# Side-chain swaps in a minibinder against a Bordetella putative exported protein

A lone histidine sat on a loop at the binding site of this target, a putative exported protein from Bordetella. The site was otherwise made mostly of strands, carrying a mixture of hydrophobic, polar and charged side chains.

Target sequence: MRADRHAWLLAACLAPALAAAGPLRVENRLAECVRVQPGLRSVEHNVVLQRFDLTVVRPIGDCGCKSALVAYQASVVREDGTRGASQSGVFGAMRSGPRILPLASDAALLGERPVALGLGCAPAD

Starting minibinder, 90 residues: MEEKEYLIIIKNPKGYSQSEVEKIIKETLKKYGIDLTFQSKNDNLSIFTALIKNPPEILKKLKADKNGVAKIKDGDIESLVIFIPLKELQ

Computed backbone of the complex, before any changes:
């Protein structure tokens, strides 16, 4: 990696396994406030974990949120275009940096299928 | 004698509020010098990170198994808490 800055290493990094940012489609209703760059998906103890880099452009209160939490909703996208709900939750959005979210508590639920990740304001406490 | 960053997954036992379980686990881990930083949560799981000083010693005291899973009890509440070195997630 360090030894070669030629495009051919970048092309290898764009291999289909990761090219579509994996099978993750982000539907961000807070795009004026936060940006999400998907990272590695992993499985630990049958929990599917999604890493992403969060960039906070401005506080999410400027997008109408009542807290510093972003709500996420993960859905598996089936071949016929229908969606199956997987997991919903919240993550903190006060600062930029890496985030790790659970997408499923059963890795077989997701398989290699695309996941739609919806982002919006969390309910106020 | 080293500090390592860990991902910490708290699995909420059925029948208990997630906030109550999180409070118990946070208080228990603080006794071992582990201060949790929130990452995310859903109805079944809470995810945190923490810097753990001397992880083999601390995890042994918490009775974590070879897979990093500890059972943390307080009264009738028993929670599975999973400790994963953050670098292993890449």
């Amino acid at each position: 990696m360090r030894a070669d800055r030629h495009a051919w290493l970048l092309a290898a990094c764009l291999a289909p396994a990761l090219a579509a940012a994996g099978p993750l489609r982000v539907e961000n209703r807070l795009a004026e406030c936060v940006r999400v760059q998907p990272g590695l998906r992993s499985v630990e103890h049958n929990v599917v974990l999604q890493r992403f880099d969060l960039t906070v452009v401005r506080p999410i209160g400027d997008c109408g949120c009542k807290s510093a939490l972003v709500a996420y909703q993960a859905s598996v996208v089936r071949e016929d275009g229908t969606r199956g709900a997987s997991q919903s939750g919240v993550f903190g959005a006060m600062r930029s940096g890496p985030r790790i979210l659970p997408l499923a508590s059963d890795a077989a639920l997701l398989g290699e299928r695309p996941v739609a990740l919806g982002l919006g304001c969390a309910p106020a406490d | 004698m080293e500090e390592k960053e860990y991902l910490i997954i708290i699995k909420n036992p059925k029948g208990y509020s997630q906030s109550e379980v999180e409070k118990i686990i946070k208080e228990t881990l603080k006794k071992y010098g582990i201060d949790l930083t929130f990452q995310s949560k859903n109805d079944n799981l809470s995810i945190f990170t923490a810097l753990i000083k001397n992880p083999p010693e601390i995890l042994k005291k918490l009775k974590a198994d070879k897979n990093g899973v500890a059972k943390i009890k307080d009264g009738d509440i028993e929670s599975l808490v999973i400790f994963i070195p953050l670098k292993e997630l890449q």

Structures and outcomes were computed rather than measured, with each swap's effect inferred from how a prediction model rated the interface.

In the starting model, the binder's second strand lay against target V90, F91 and G92 and hydrogen-bonded to the backbones of V90 and I100. Its third strand met target V47 and P102, while its fifth strand and nearby loops faced E44 and the histidine, H45. Each mutant was compared with the current lead, initially this starting design.

## I84V

Binder I84, on the fifth strand, rested against target E44. Shortening it to valine left the ranking about the same, and the swap was not kept. V84 still reached E44, suggesting that the extra methyl group was dispensable.

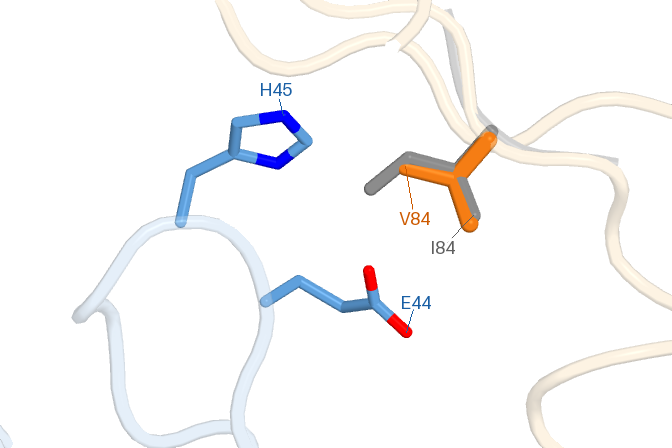
I84V near target E44 and H45, with the old side chain gray, the new one orange and target residues blue. Throughout, dashed lines are the polar contacts of just the one model drawn; the text goes by what most predictions agree on, which may be fewer bonds.

## F38V/V69H

This mutant replaced binder F38, which lay across target V90, F91 and G92, and fourth-strand V69, which grazed H45. It ranked lower and was dropped. H69 gained packing and a hydrogen bond with target H45, but V38 had no lasting contact. Binder Q39 also lost its bond to target I100, and S40 its contact with F91. Removing the ring may have loosened the second strand, though the swaps were not tested separately.

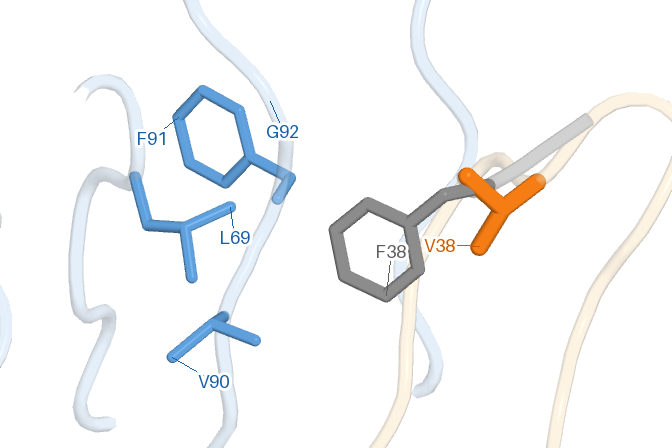
F38V with target L69, V90, F91 and G92.

## N67E/L86R

Both swaps fell in binder loops, where N67 bonded through its backbone to target H45 and L86 brushed R51 and I100. The predicted effect was neutral, so the current lead stayed. E67 kept the backbone bond, and R86 only skimmed target P98 and I100. Elsewhere, gains and losses may have balanced: binder K11 bonded to the H45 backbone and N42 met P102, while the bonds from Q39 to target I100 and from N42 to Q87 disappeared.

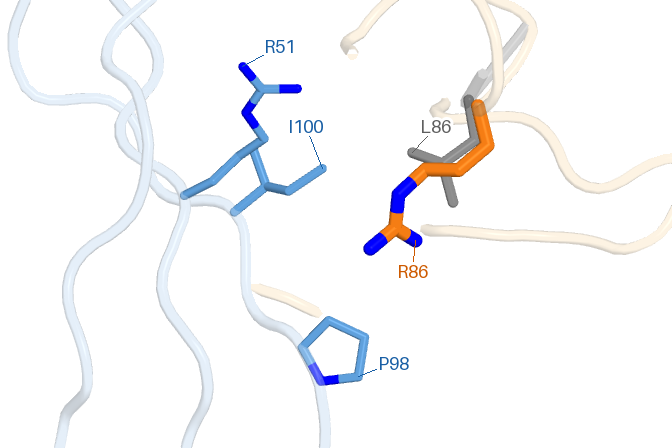
L86R beside target R51, P98 and I100.

## S40R/I84Y

Binder S40, on the second strand, nestled against target F91 and L101 and hydrogen-bonded to the I100 backbone, while I84 touched E44. Swapping them for arginine and tyrosine brought a large predicted loss, and neither was kept. The model could no longer place the binder reliably. Arginine plausibly did not fit the serine's space, but the tyrosine could also have contributed.

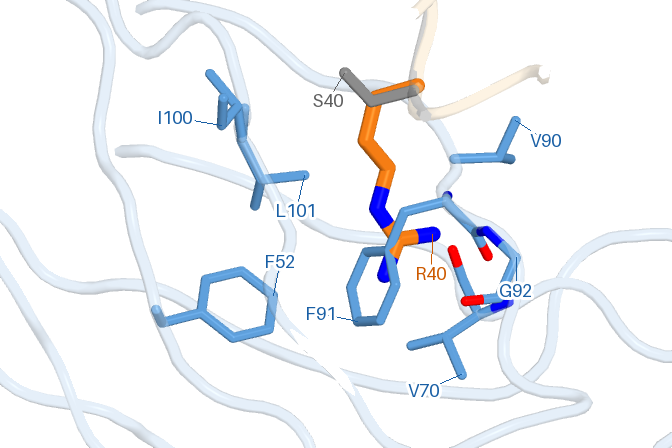
S40R laid onto the earlier design's pose, among target V90, F91, G92, I100 and L101.

## E88K

E88, in the binder's terminal loop, had no consistent partner on the target. With lysine there, the mutant came out ahead in the prediction and became the current lead. K88 lay against target E44 and formed a salt bridge with it. Reversing the charge probably turned a mismatch between neighbouring acids into an attraction.

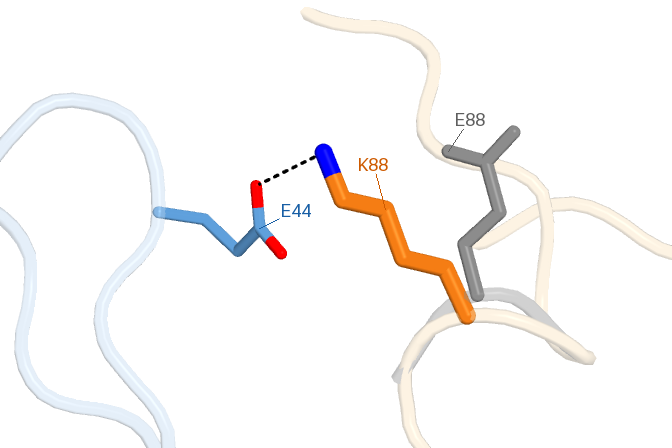
E88K and target E44.

## N67Q

Binder N67, whose backbone bonded to target H45, was lengthened to glutamine. The ranking hardly moved, and asparagine stayed. The bond persisted, as it had with glutamate, consistent with a main-chain contact that depended little on the side chain.

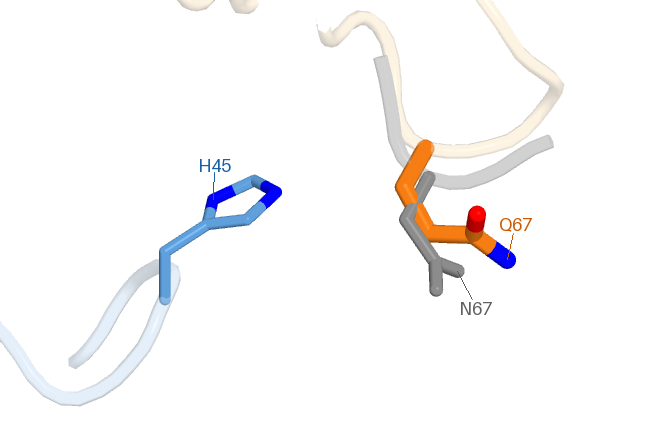
N67Q next to target H45.

## I84N

This swap put a polar amide where binder I84 had leaned on target E44. The predicted effect was negative, so isoleucine remained. N84 hydrogen-bonded to E44, but binder K88 lost its salt bridge and packing there, and L89 lost contact with E44 too. The new bond apparently displaced a better arrangement. Given the earlier tolerance of valine, a branched nonpolar side chain seemed to suit this position.

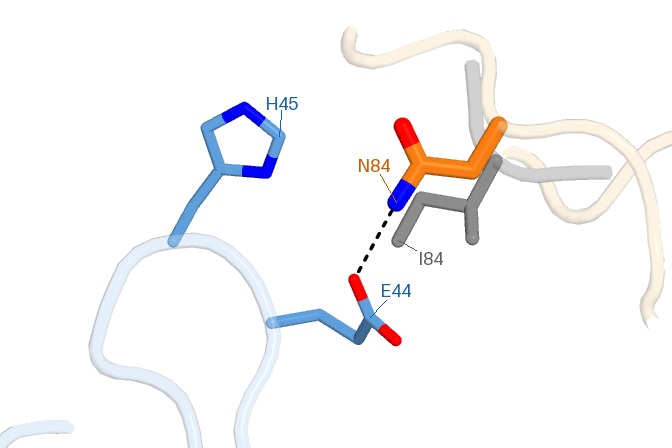
I84N with target E44 and H45.

## K41E

Binder K41, on the second strand, touched target V90 and shared a backbone-to-backbone hydrogen bond with it. Switching to glutamate produced neither a predicted gain nor a loss and was not adopted. E41 preserved both interactions, so strand pairing probably mattered more than charge here.

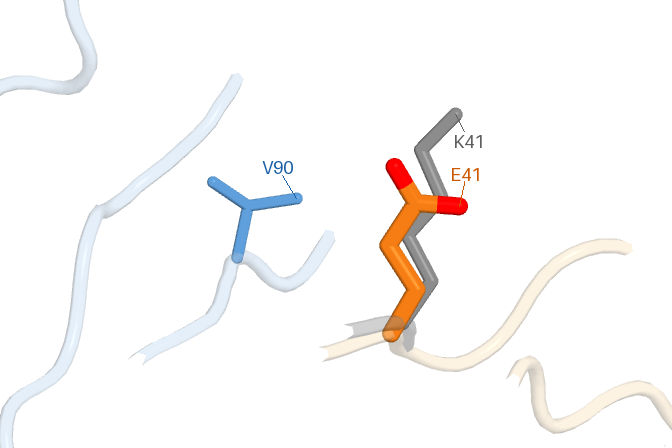
K41E alongside target V90.

## L45I/I47L

On the binder's third strand, L45 contacted target V47 and P102, while I47 reached only P102. Exchanging each for its isomer gave a mutant that ranked higher and became the current lead, with K88 carried forward.

I45 kept the old contacts and added target S105. L47 spread across target L49, I100, L101 and P102. Binder K11 gained a hydrogen bond to the H45 backbone, N44 gained one to S105, and N42 settled against P102; K88 retained its salt bridge but not its packing. Leucine branches farther from the backbone than isoleucine, which may have helped L47 cover the hydrophobic patch, although the credit belonged to the pair.

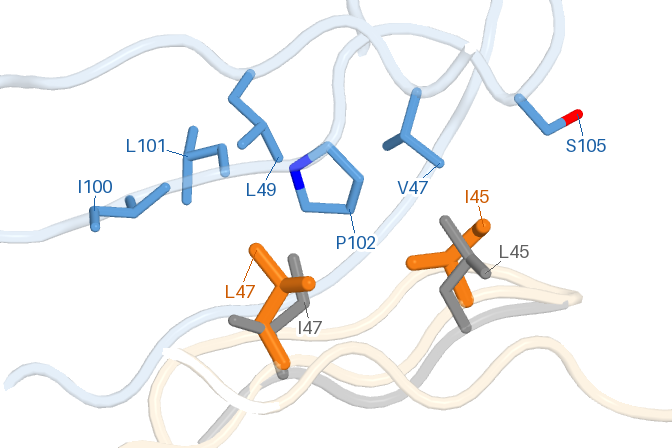
L45I/I47L among target V47, L49, I100, L101, P102 and S105.

## Q90Y

The binder's last residue, Q90, made only glancing contact with target R51. A tyrosine there ranked level with the current lead and was not retained. Y90 did lie against R51, but a contact at a potentially mobile chain end may have been worth little.

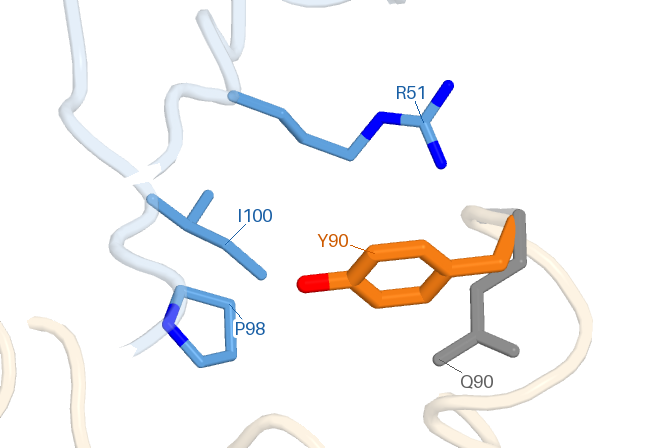
Q90Y near target R51, P98 and I100.

## L47I/K88E

This mutant restored the starting residues at binder L47, which covered target L49 and I100 through P102, and K88, the salt-bridge partner of E44. It came out behind in the prediction and was set aside. I47 reached only P102, E88 had no stable contact, and binder N67 lost its bond to H45. I45 evidently could not maintain the ranking alone, though the cost of each reversion remained unresolved.

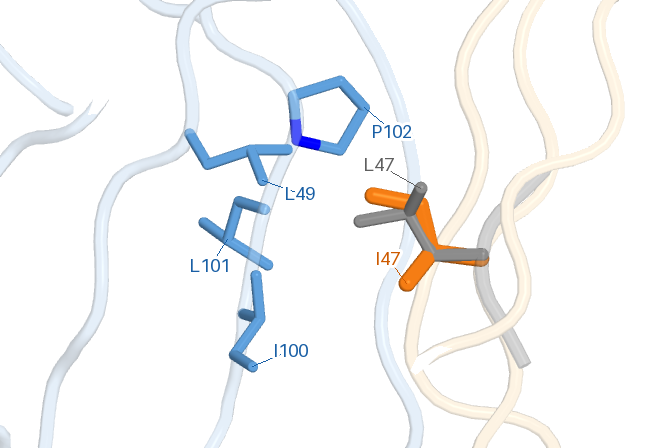
L47I with target L49, I100, L101 and P102.

## L89W

Binder L89, in the terminal loop, sat against target E44 and L49. Enlarging it to tryptophan led to a predicted loss, so leucine stayed. W89 lay on target R51 and I100 instead, and the bond from binder N67 to H45 vanished. The indole was probably too bulky for the leucine's place.

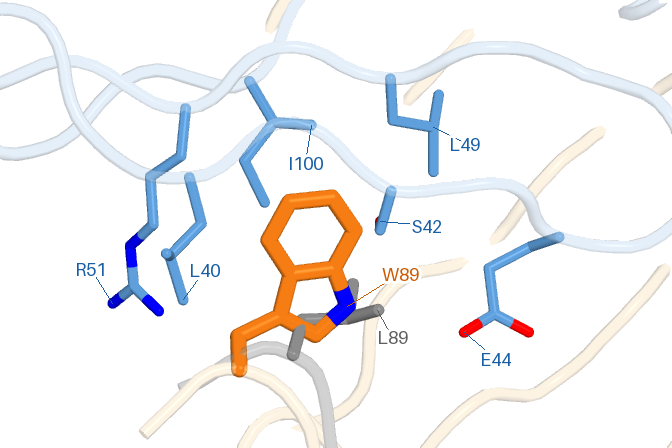
L89W amid target E44, L49, R51 and I100.

## F38L/I82A

In the current lead, binder F38 touched target F91, and fifth-strand I82 touched H45. The mutant with both side chains made smaller ranked lower and was discarded. A82 still met H45, whereas L38 had no persistent contact. Binder I84 and K88 gained packing with H45 and E44, respectively, but N42 left target P102 and N44 lost its bond to S105. The missing ring was again a plausible cause, without excluding I82A.

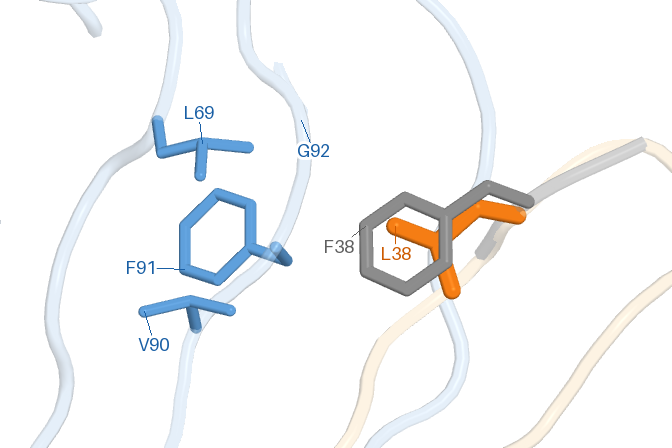
F38L beside target L69, V90, F91 and G92.

## L47K

Lysine replaced binder L47 in its seat among target L49, I100, L101 and P102. The predicted effect was strongly negative, and the current lead stood. No dependable binding arrangement emerged, probably because burying a charge in this hydrophobic patch was too costly.

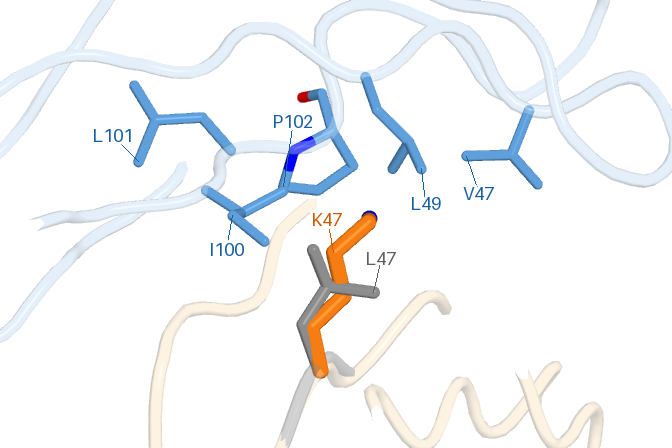
L47K laid onto the earlier design's pose, with target V47, L49, I100, L101 and P102.

## Q39E/L47Y

Binder Q39, hydrogen-bonded to the target I100 backbone, became glutamate, while L47, on the patch around L49 and L101, became tyrosine. This mutant came out far behind in the prediction and was not kept. E39 merely brushed target V90, and Y47 met only V47 and P102. Binder S40 lost its packing with F91 and L101, and N42 moved from P102 to Q87. Losing an amide donor, adding a bulky ring, or both could have shifted the binder.

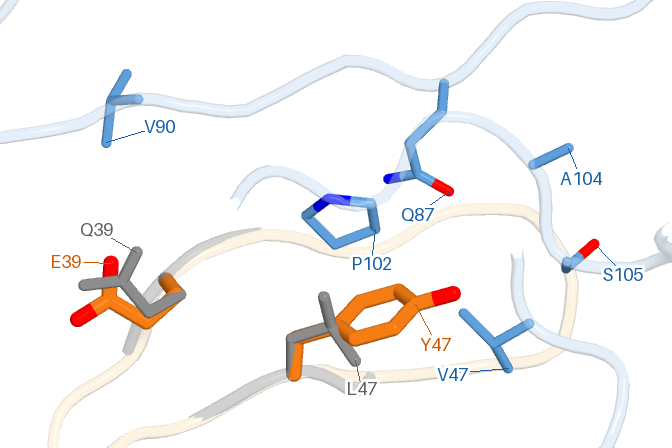
Q39E/L47Y with the old binder laid onto the new pose, near target V47, Q87, V90, P102 and S105.

## F38I

Binder F38, resting against target F91, was changed to isoleucine. The mutant ranked far lower, and phenylalanine stayed. I38 made no sustained contact, binder Q39 lost its bond to I100, and S40 parted from F91. Binder N42 left P102, packing against target Q87 and bonding to Y72. This swap isolated position 38 and, in line with the valine and leucine mutants, suggested that an aliphatic side chain could not replace the ring.

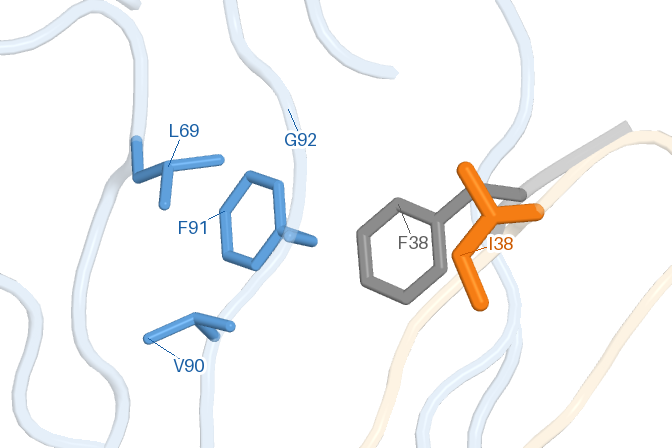
F38I with target L69, V90, F91 and G92.

## L45I/I47L/E88K and the target's preferences

The best design overall carried L45I/I47L/E88K. It ranked far higher than the start, and its interface was predicted with confidence.

Final sequence: MEEKEYLIIIKNPKGYSQSEVEKIIKETLKKYGIDLTFQSKNDNISLFTALIKNPPEILKKLKADKNGVAKIKDGDIESLVIFIPLKKLQ

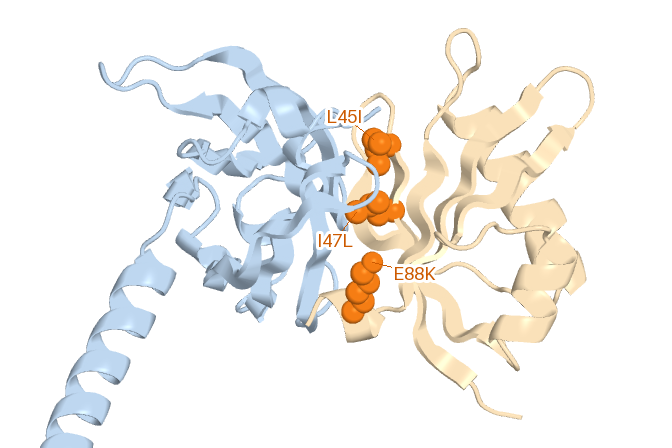
The whole final complex, with the target pale blue, the binder pale orange and side chains that differ from the start as orange spheres.

The predictions favored a binder that covered the target's hydrophobic strands with closely fitted side chains. That meant phenylalanine at binder position 38 against target F91, and leucine at 47 across L49 and I100 through P102, paired with isoleucine at 45. Between them, binder Q39 and the small S40 bonded to the target's I100 backbone. Around target E44, the preference was for lysine at binder position 88, a branched nonpolar residue at 84 and leucine at 89. Binder positions 41 and 67, which bonded through their backbones, tolerated the swaps tried.

The predictions disfavored aliphatic replacements at 38, lysine at 47, asparagine at 84, glutamate at 88 and tryptophan at 89. Arginine at 40 and tyrosine at 47 also looked risky, though each was tested only in a pair. Above all, the predictions favored preserving the hydrophobic fit and the salt bridge, since an added contact alone did not guarantee a higher rank.